# Substitutions in a nanobody against E. coli single-stranded DNA-binding protein

The target is the single-stranded DNA-binding protein of Escherichia coli, which coats exposed DNA strands during replication and repair. The site lies mostly on its strands and combines aromatic and aliphatic patches with scattered charges.

Target sequence: MAKITLDTRDLLIVVVEEGDDVIEVNTFSYQEKDKNGEPVFNDDGSKKMVERESRIQKMLLERGRERIEIVVPVNEGQPPYSVGRYLIHPSYFKVNERGAINTARPWDLVFIPLDSKDGKDKL

Starting nanobody: QVQLVETGGGLVQAGGSLRLSCAASGSTRFNFIMGWFRQAPGKEREFVATISWIGGNTYYADSVKGRFTISRDNGKNMVYLQMHSLKPEDTAIYYCAASPFFDVTDEDEFQYWGQGTQVTVSS

Predicted starting complex, target first:
Amino acid sequence: MAKITLDTRDLLIVVVEEGDDVIEVNTFSYQEKDKNGEPVFNDDGSKKMVERESRIQKMLLERGRERIEIVVPVNEGQPPYSVGRYLIHPSYFKVNERGAINTARPWDLVFIPLDSKDGKDKL
Amino acid sequence: QVQLVETGGGLVQAGGSLRLSCAASGSTRFNFIMGWFRQAPGKEREFVATISWIGGNTYYADSVKGRFTISRDNGKNMVYLQMHSLKPEDTAIYYCAASPFFDVTDEDEFQYWGQGTQVTVSS
């Protein structure tokens, strides 16, 4: 499909700047819960602990002159998003049973890279 | 790594209103879900409200729906709990909490907690 040029001034654009093409990983630990929500213990009576990673990447959300720092999840095994400009894939927006538009969950984010040349964005 | 400081607690007459504030500082990039919990004397700490960083989705305990509103100001790293139609049963220490995860409903998944602010509702 041939690329098309977009006027992105009024569009919501996500930007990964130079130096932000990295994943920040933090590990957290808390006590395991069973199906009933009760704390789980090891055989020796000590708390049974679960380890969970938070994997994130910093991006900028832009529209016109507005620039807001956001962070997005980056799943295990997924490389960081490269430096560049992106659209948010429309699948992130859901319509609920009352007809209102809501967002999907953050880990459902998909970004469509733009090819930014000559001061223009192309799909 | 994240520090949370609650303000706005105090003494208020039944039927009155109060606004709690939570200032987040430090490594605030890990504040994907923010919430309020409360603990009345002699009771276990209970969920009050949450708000997601992305999308702004809110969730409320049944006991506070229609009376309390959680909101945020991303530019100031602030989360608020606006409380209306207060009842003596709302008397508790209110805690601000933050989670580095995107899909929490369990108190144990909130890794960062404030010191709490007392709300007292008199008859």

Numbering runs sequentially along each chain, not by an antibody scheme. All structures and binding effects here are computed, and none is measured. Each trial modifies the best design so far, called the template, and is compared with it.

## Trial 1: F30S, F32I, G55S and F102M

In the binder's CDR1, F30 packs against target E24, N26 and I56, and F32 against target I56 and V71. G55 in CDR2 grazes target T103, while F102 in CDR3 rests on target I56, P73, P106 and W107.

The binder bearing these substitutions is predicted to stick less well than the template, which is kept. No reliable pose emerges. Removing three aromatic rings may cost too much hydrophobic contact.

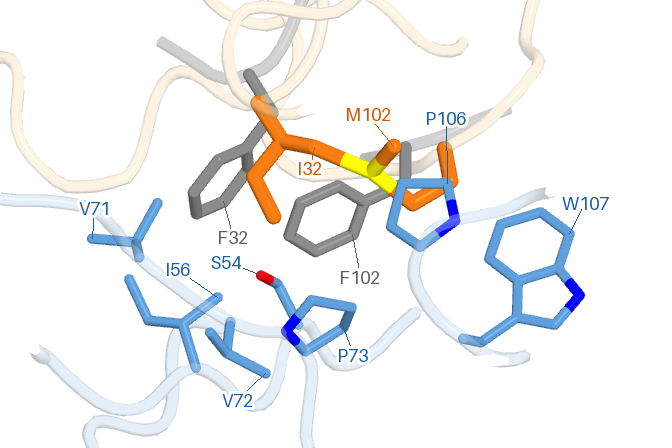
F102M and F32I near target I56, V71, P73 and W107, with old side chains gray, new ones orange and target residues blue. In every panel, a dashed line is a polar contact in that particular model; the text goes by what most predictions agree on, which may be fewer bonds.

## Trial 2: I54F, G55W, F102W and E109Q

Binder I54 in CDR2 skims target V71, Y92 and P106, and G55 and F102 sit as before. In CDR3, E109 lies against target Y30 and forms a salt bridge with target R52.

Predicted affinity goes up, and this variant becomes the template. W55 hydrogen-bonds to target Y92 and packs against P106, while Q109 trades the salt bridge for a hydrogen bond to target Y30. F54 only brushes target V71, and W102 loses target I56. Filling the space beside the former glycine plausibly helps, though no substitution is tested alone.

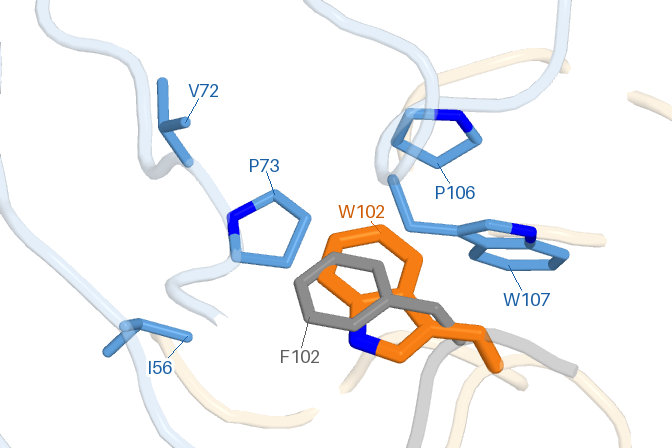
F102W beside target I56, P73, P106 and W107.

## Trial 3: F30S

Binder F30 now covers target E24, V25, N26, S54 and I56.

Modeling suggests that the binder loses affinity upon F30S, so the template stays. Serine hardly reaches target N26 and I56, and is probably too small to replace the surface the ring buries.

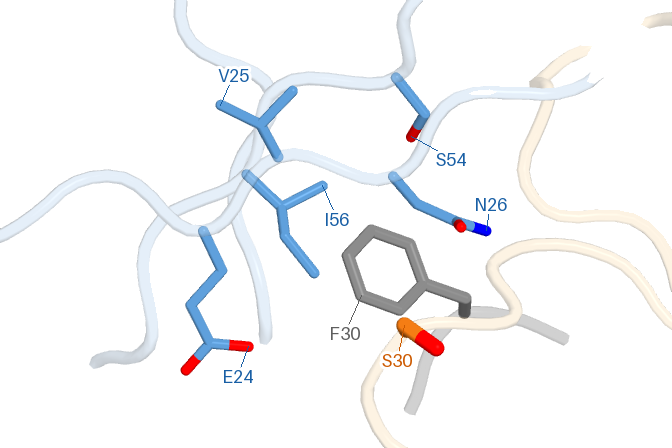
F30S beside target E24, V25, N26, S54 and I56.

## Trial 4: F32Y, F54Y, D103E and F110R

Binder F32 lies on target I56 and V71, and F54 brushes V71. In CDR3, D103 pairs with target R52, and F110 grazes target F28.

The predicted effect is to reduce binding sharply, and the template is kept. The variant has no dependable pose, so contacts cannot show which substitution is responsible.

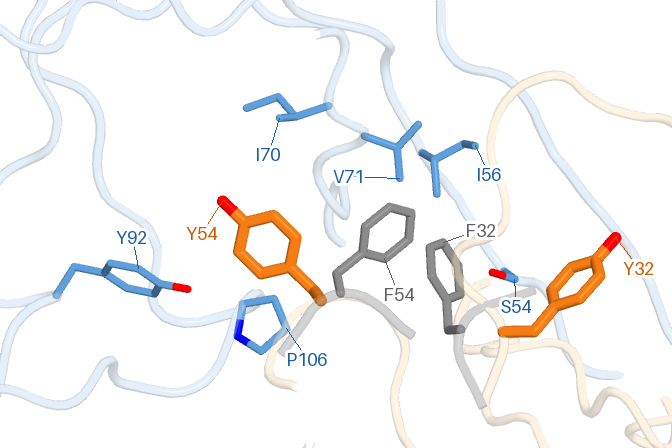
F54Y and F32Y laid onto the template's pose, near target I56, I70, V71, Y92 and P106.

## Trial 5: F32Y

This substitution adds just a hydroxyl to the binder ring that contacts target I56 and V71.

Relative to the template, F32Y is predicted to bind far worse, again without a reliable pose, and is dropped. This hydrophobic spot may have no room for an extra polar group. F32Y alone could account for the previous result.

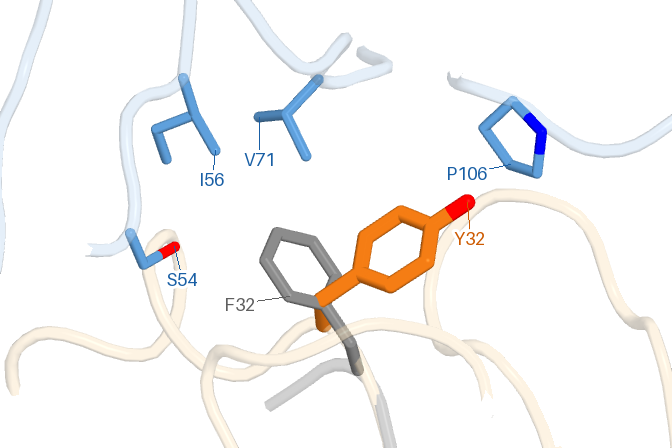
F32Y near target S54, I56, V71 and P106.

## Trial 6: P100L and D108P

In CDR3, P100 makes a backbone hydrogen bond with target S54. Binder D108 packs against target Y30 and forms a salt bridge with K33.

This binder is predicted to stick much less well, leaving the template unchanged. L100 keeps the hydrogen bond and reaches target N26. P108 touches target Y30 and K33 but cannot pair with the charge, and binder F30 loses part of its footprint. The lost salt bridge may matter, as may the strain of moving a proline within the loop.

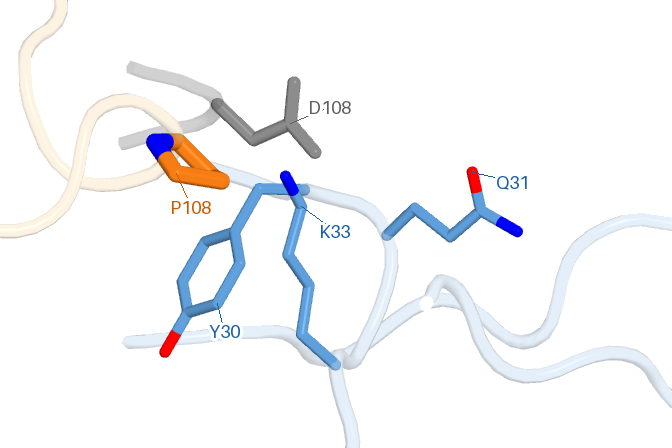
D108P beside target Y30, Q31 and K33.

## Trial 7: R29L and F30E

In CDR1, R29 forms a salt bridge with target E24 and leans on I56. Binder F30 covers the neighboring strand surface.

Predicted affinity falls steeply, and the template stands. No credible pose is found. Removing a positive charge and adding a negative one near target E24 probably creates repulsion, on top of losing the ring.

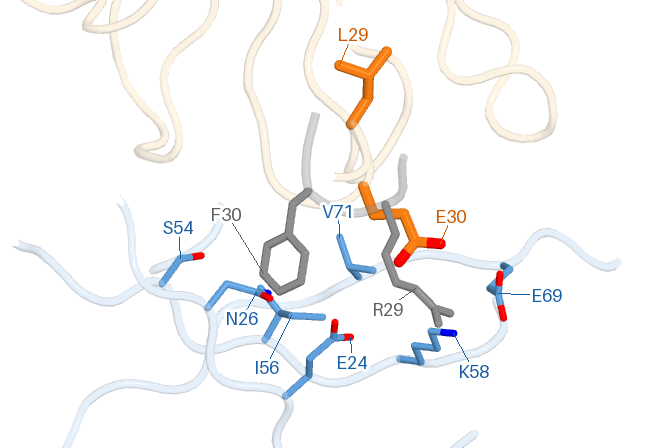
F30E and R29L near target E24, N26, I56, K58 and E69.

## Trial 8: R29E and D108G

These substitutions replace two salt-bridging binder residues: R29, paired with target E24, and D108, paired with target K33.

Modeling suggests a loss of affinity, so neither is kept. E29 only grazes target V71, and G108 scarcely meets target Y30. Both salt bridges disappear, and either loss could explain the drop.

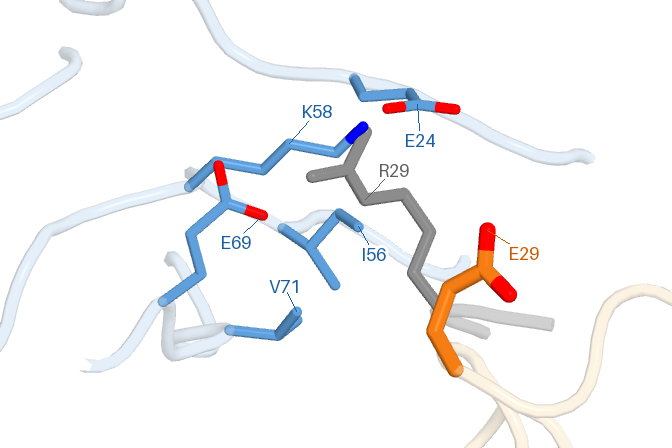
R29E near target E24, I56, K58, E69 and V71.

## Trial 9: F30Q and Q111N

Binder F30 spans the patch around target N26 and I56. In CDR3, Q111 hydrogen-bonds to target N26 and packs against F28.

The computed effect is weaker binding, and the template remains. Q30 hydrogen-bonds to target E24 and keeps N26 and I56, but covers fewer residues. The shorter N111 retains target F28 and loses its hydrogen bond. The new polar contact apparently cannot offset these losses.

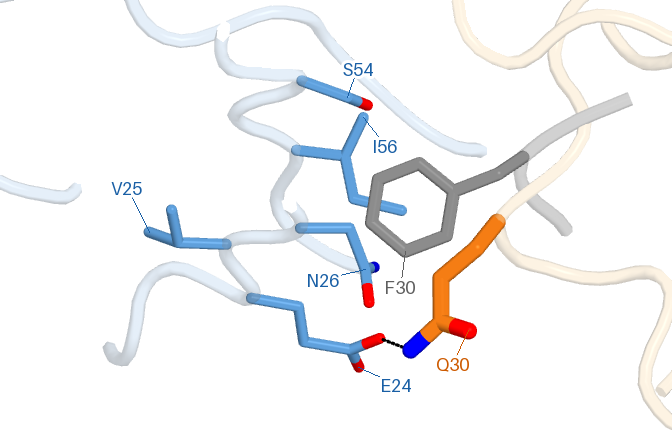
F30Q beside target E24, V25, N26, S54 and I56.

## Trial 10: D103E

Binder D103, which forms a salt bridge with target R52, is lengthened by one methylene.

Relative to the template, D103E is predicted to bind better, and it is carried forward. E103 pairs with target R105, packs against W107 and contacts R52 through a backbone hydrogen bond. The extra reach likely permits this arrangement. The same substitution was present in trial 4, where its companions evidently masked any benefit.

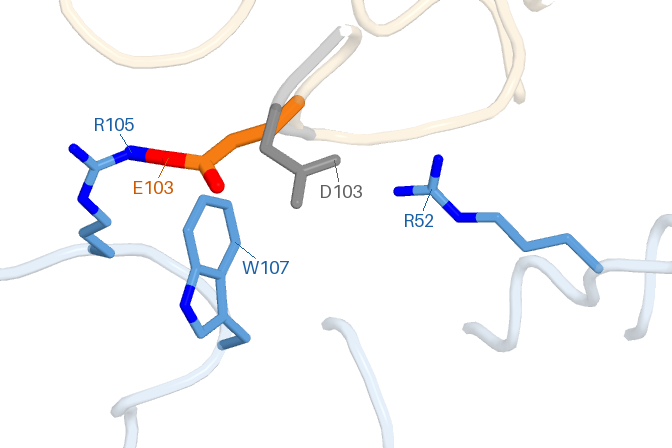
D103E among target R52, R105 and W107.

## Trial 11: N31T and F110Y

Binder N31 in CDR1 has no steady target contact, and F110 only grazes target F28.

The binder bearing both is predicted to stick less well, so the template is retained. Neither position changes its contacts. Binder W55 loses a hydrogen bond to target T103, but the contacts offer no clear explanation.

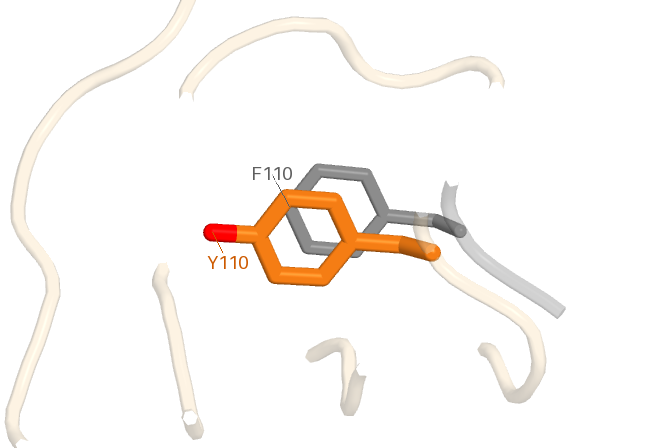
F110Y, with no target residue close enough to be drawn.

## Trial 12: F32V and W102F

Binder F32 contacts target I56 and V71, while W102 rests on target P73, P106 and W107.

Predicted affinity rises, giving a new template. V32 only brushes target V71, but the restored F102 adds target I56, V71 and V72 to the tryptophan's contacts. Binder R29 also gains a salt bridge with target E69. Shrinking both side chains may let F102 settle further into the hydrophobic patch.

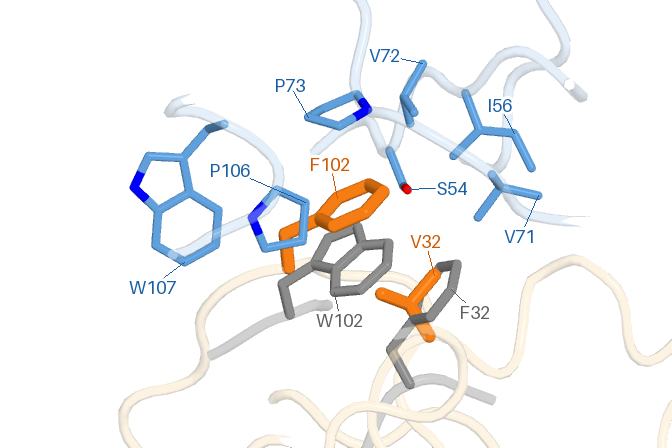
W102F and F32V near target I56, V71, V72, P73, P106 and W107.

## Trial 13: V32A and F54L

Binder V32 has little contact beyond a touch of target V71, and F54 now lies along target E69, I70 and V71.

Modeling suggests that the binder gains affinity, and both substitutions join the template. The pose shifts: L54 packs against target V72, P106 and L109, while A32 skims target I56 and V71. Binder F30 gains target K58, V71 and a backbone hydrogen bond to E24, although R29 loses its bridge to target E69. The smaller pair may allow a closer fit.

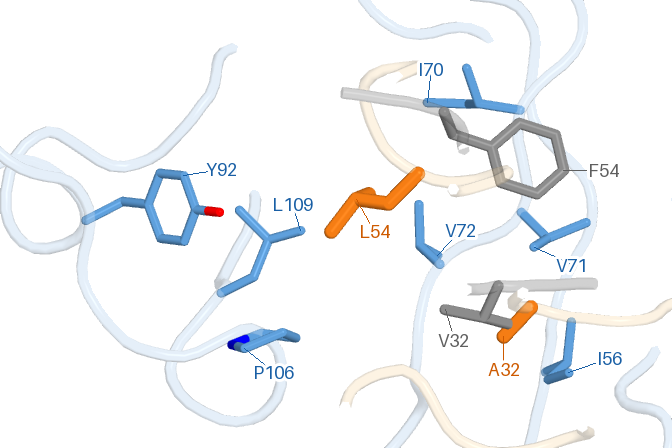
F54L and V32A near target I56, V71, V72, P106 and L109.

## Trial 14: D106P

Binder D106 in CDR3 forms a salt bridge with target K33.

The substitution is predicted to reduce binding greatly and is discarded. The new proline has no steady target contact, the pose shifts, and binder F30 loses target E24 and K58. Both the missing charge and a stiffer backbone could contribute.

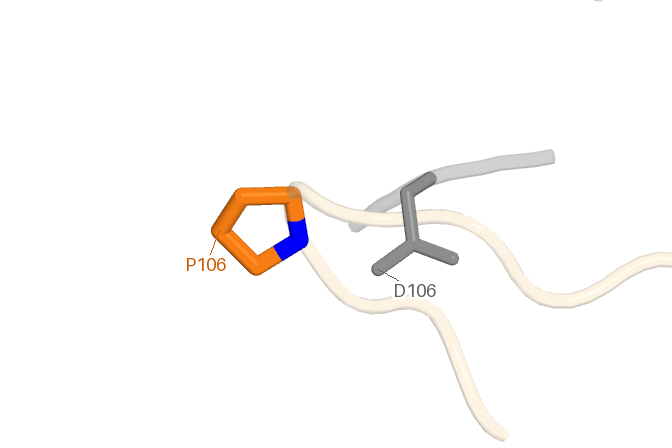
D106P, with the old binder laid onto the new pose and no target residue close enough to be drawn.

## Trial 15: F30L and F101R

Binder F30 contacts target E24, I56, K58 and V71. In CDR3, F101 nestles among target F28, Y30, R52 and S54.

Relative to the template, this variant is predicted to bind worse and is not adopted. L30 preserves the ring's contacts and adds target Q57, whereas R101 loses target R52 and S54. Placing arginine near the positive target R52 is the likelier cause, though it is not tested alone.

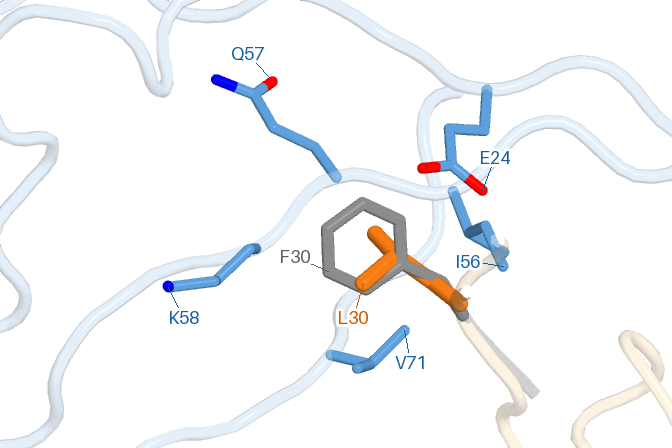
F30L beside target E24, I56, Q57, K58 and V71.

## The overall best design

The best design comes from trial 13 and carries F32A, I54L, G55W, D103E and E109Q. It is predicted to bind far better than the starting nanobody, with a confidently modeled interface.

Final sequence: QVQLVETGGGLVQAGGSLRLSCAASGSTRFNAIMGWFRQAPGKEREFVATISWLWGNTYYADSVKGRFTISRDNGKNMVYLQMHSLKPEDTAIYYCAASPFFEVTDEDQFQYWGQGTQVTVSS

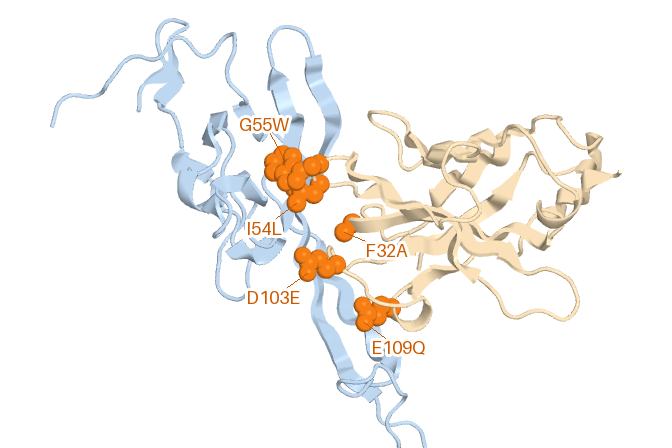
The final complex, with the target pale blue, the binder pale orange and side chains that differ from the start as orange spheres.

## What this target wants from a binder

The predictions favor a hydrophobic core. Binder F30 and F102 share target I56 and V71, and F101 covers target F28 and Y30. In CDR2, W53 lies on target V71, L54 meets V72 and P106, and W55 reaches L61, I88, Y92 and L109. Binder position 32 does best small and nonpolar, alongside F102 and L54.

Around this core, the predictions favor glutamate at binder 103, beside target W107, and aspartates at binder 106 and 108, facing target K33. Binder P100 and Q111 hydrogen-bond to target S54 and N26, and Q109 packs against target Y30. Framework R72 and N74 bond to the target backbone around E69.

The clearest substitutions to avoid are serine at binder 30, tyrosine at 32 and proline at 106. On evidence from combined substitutions, the predictions also disfavor acids at binder 29 or 30, arginine at 101 and loss of the charge at 108.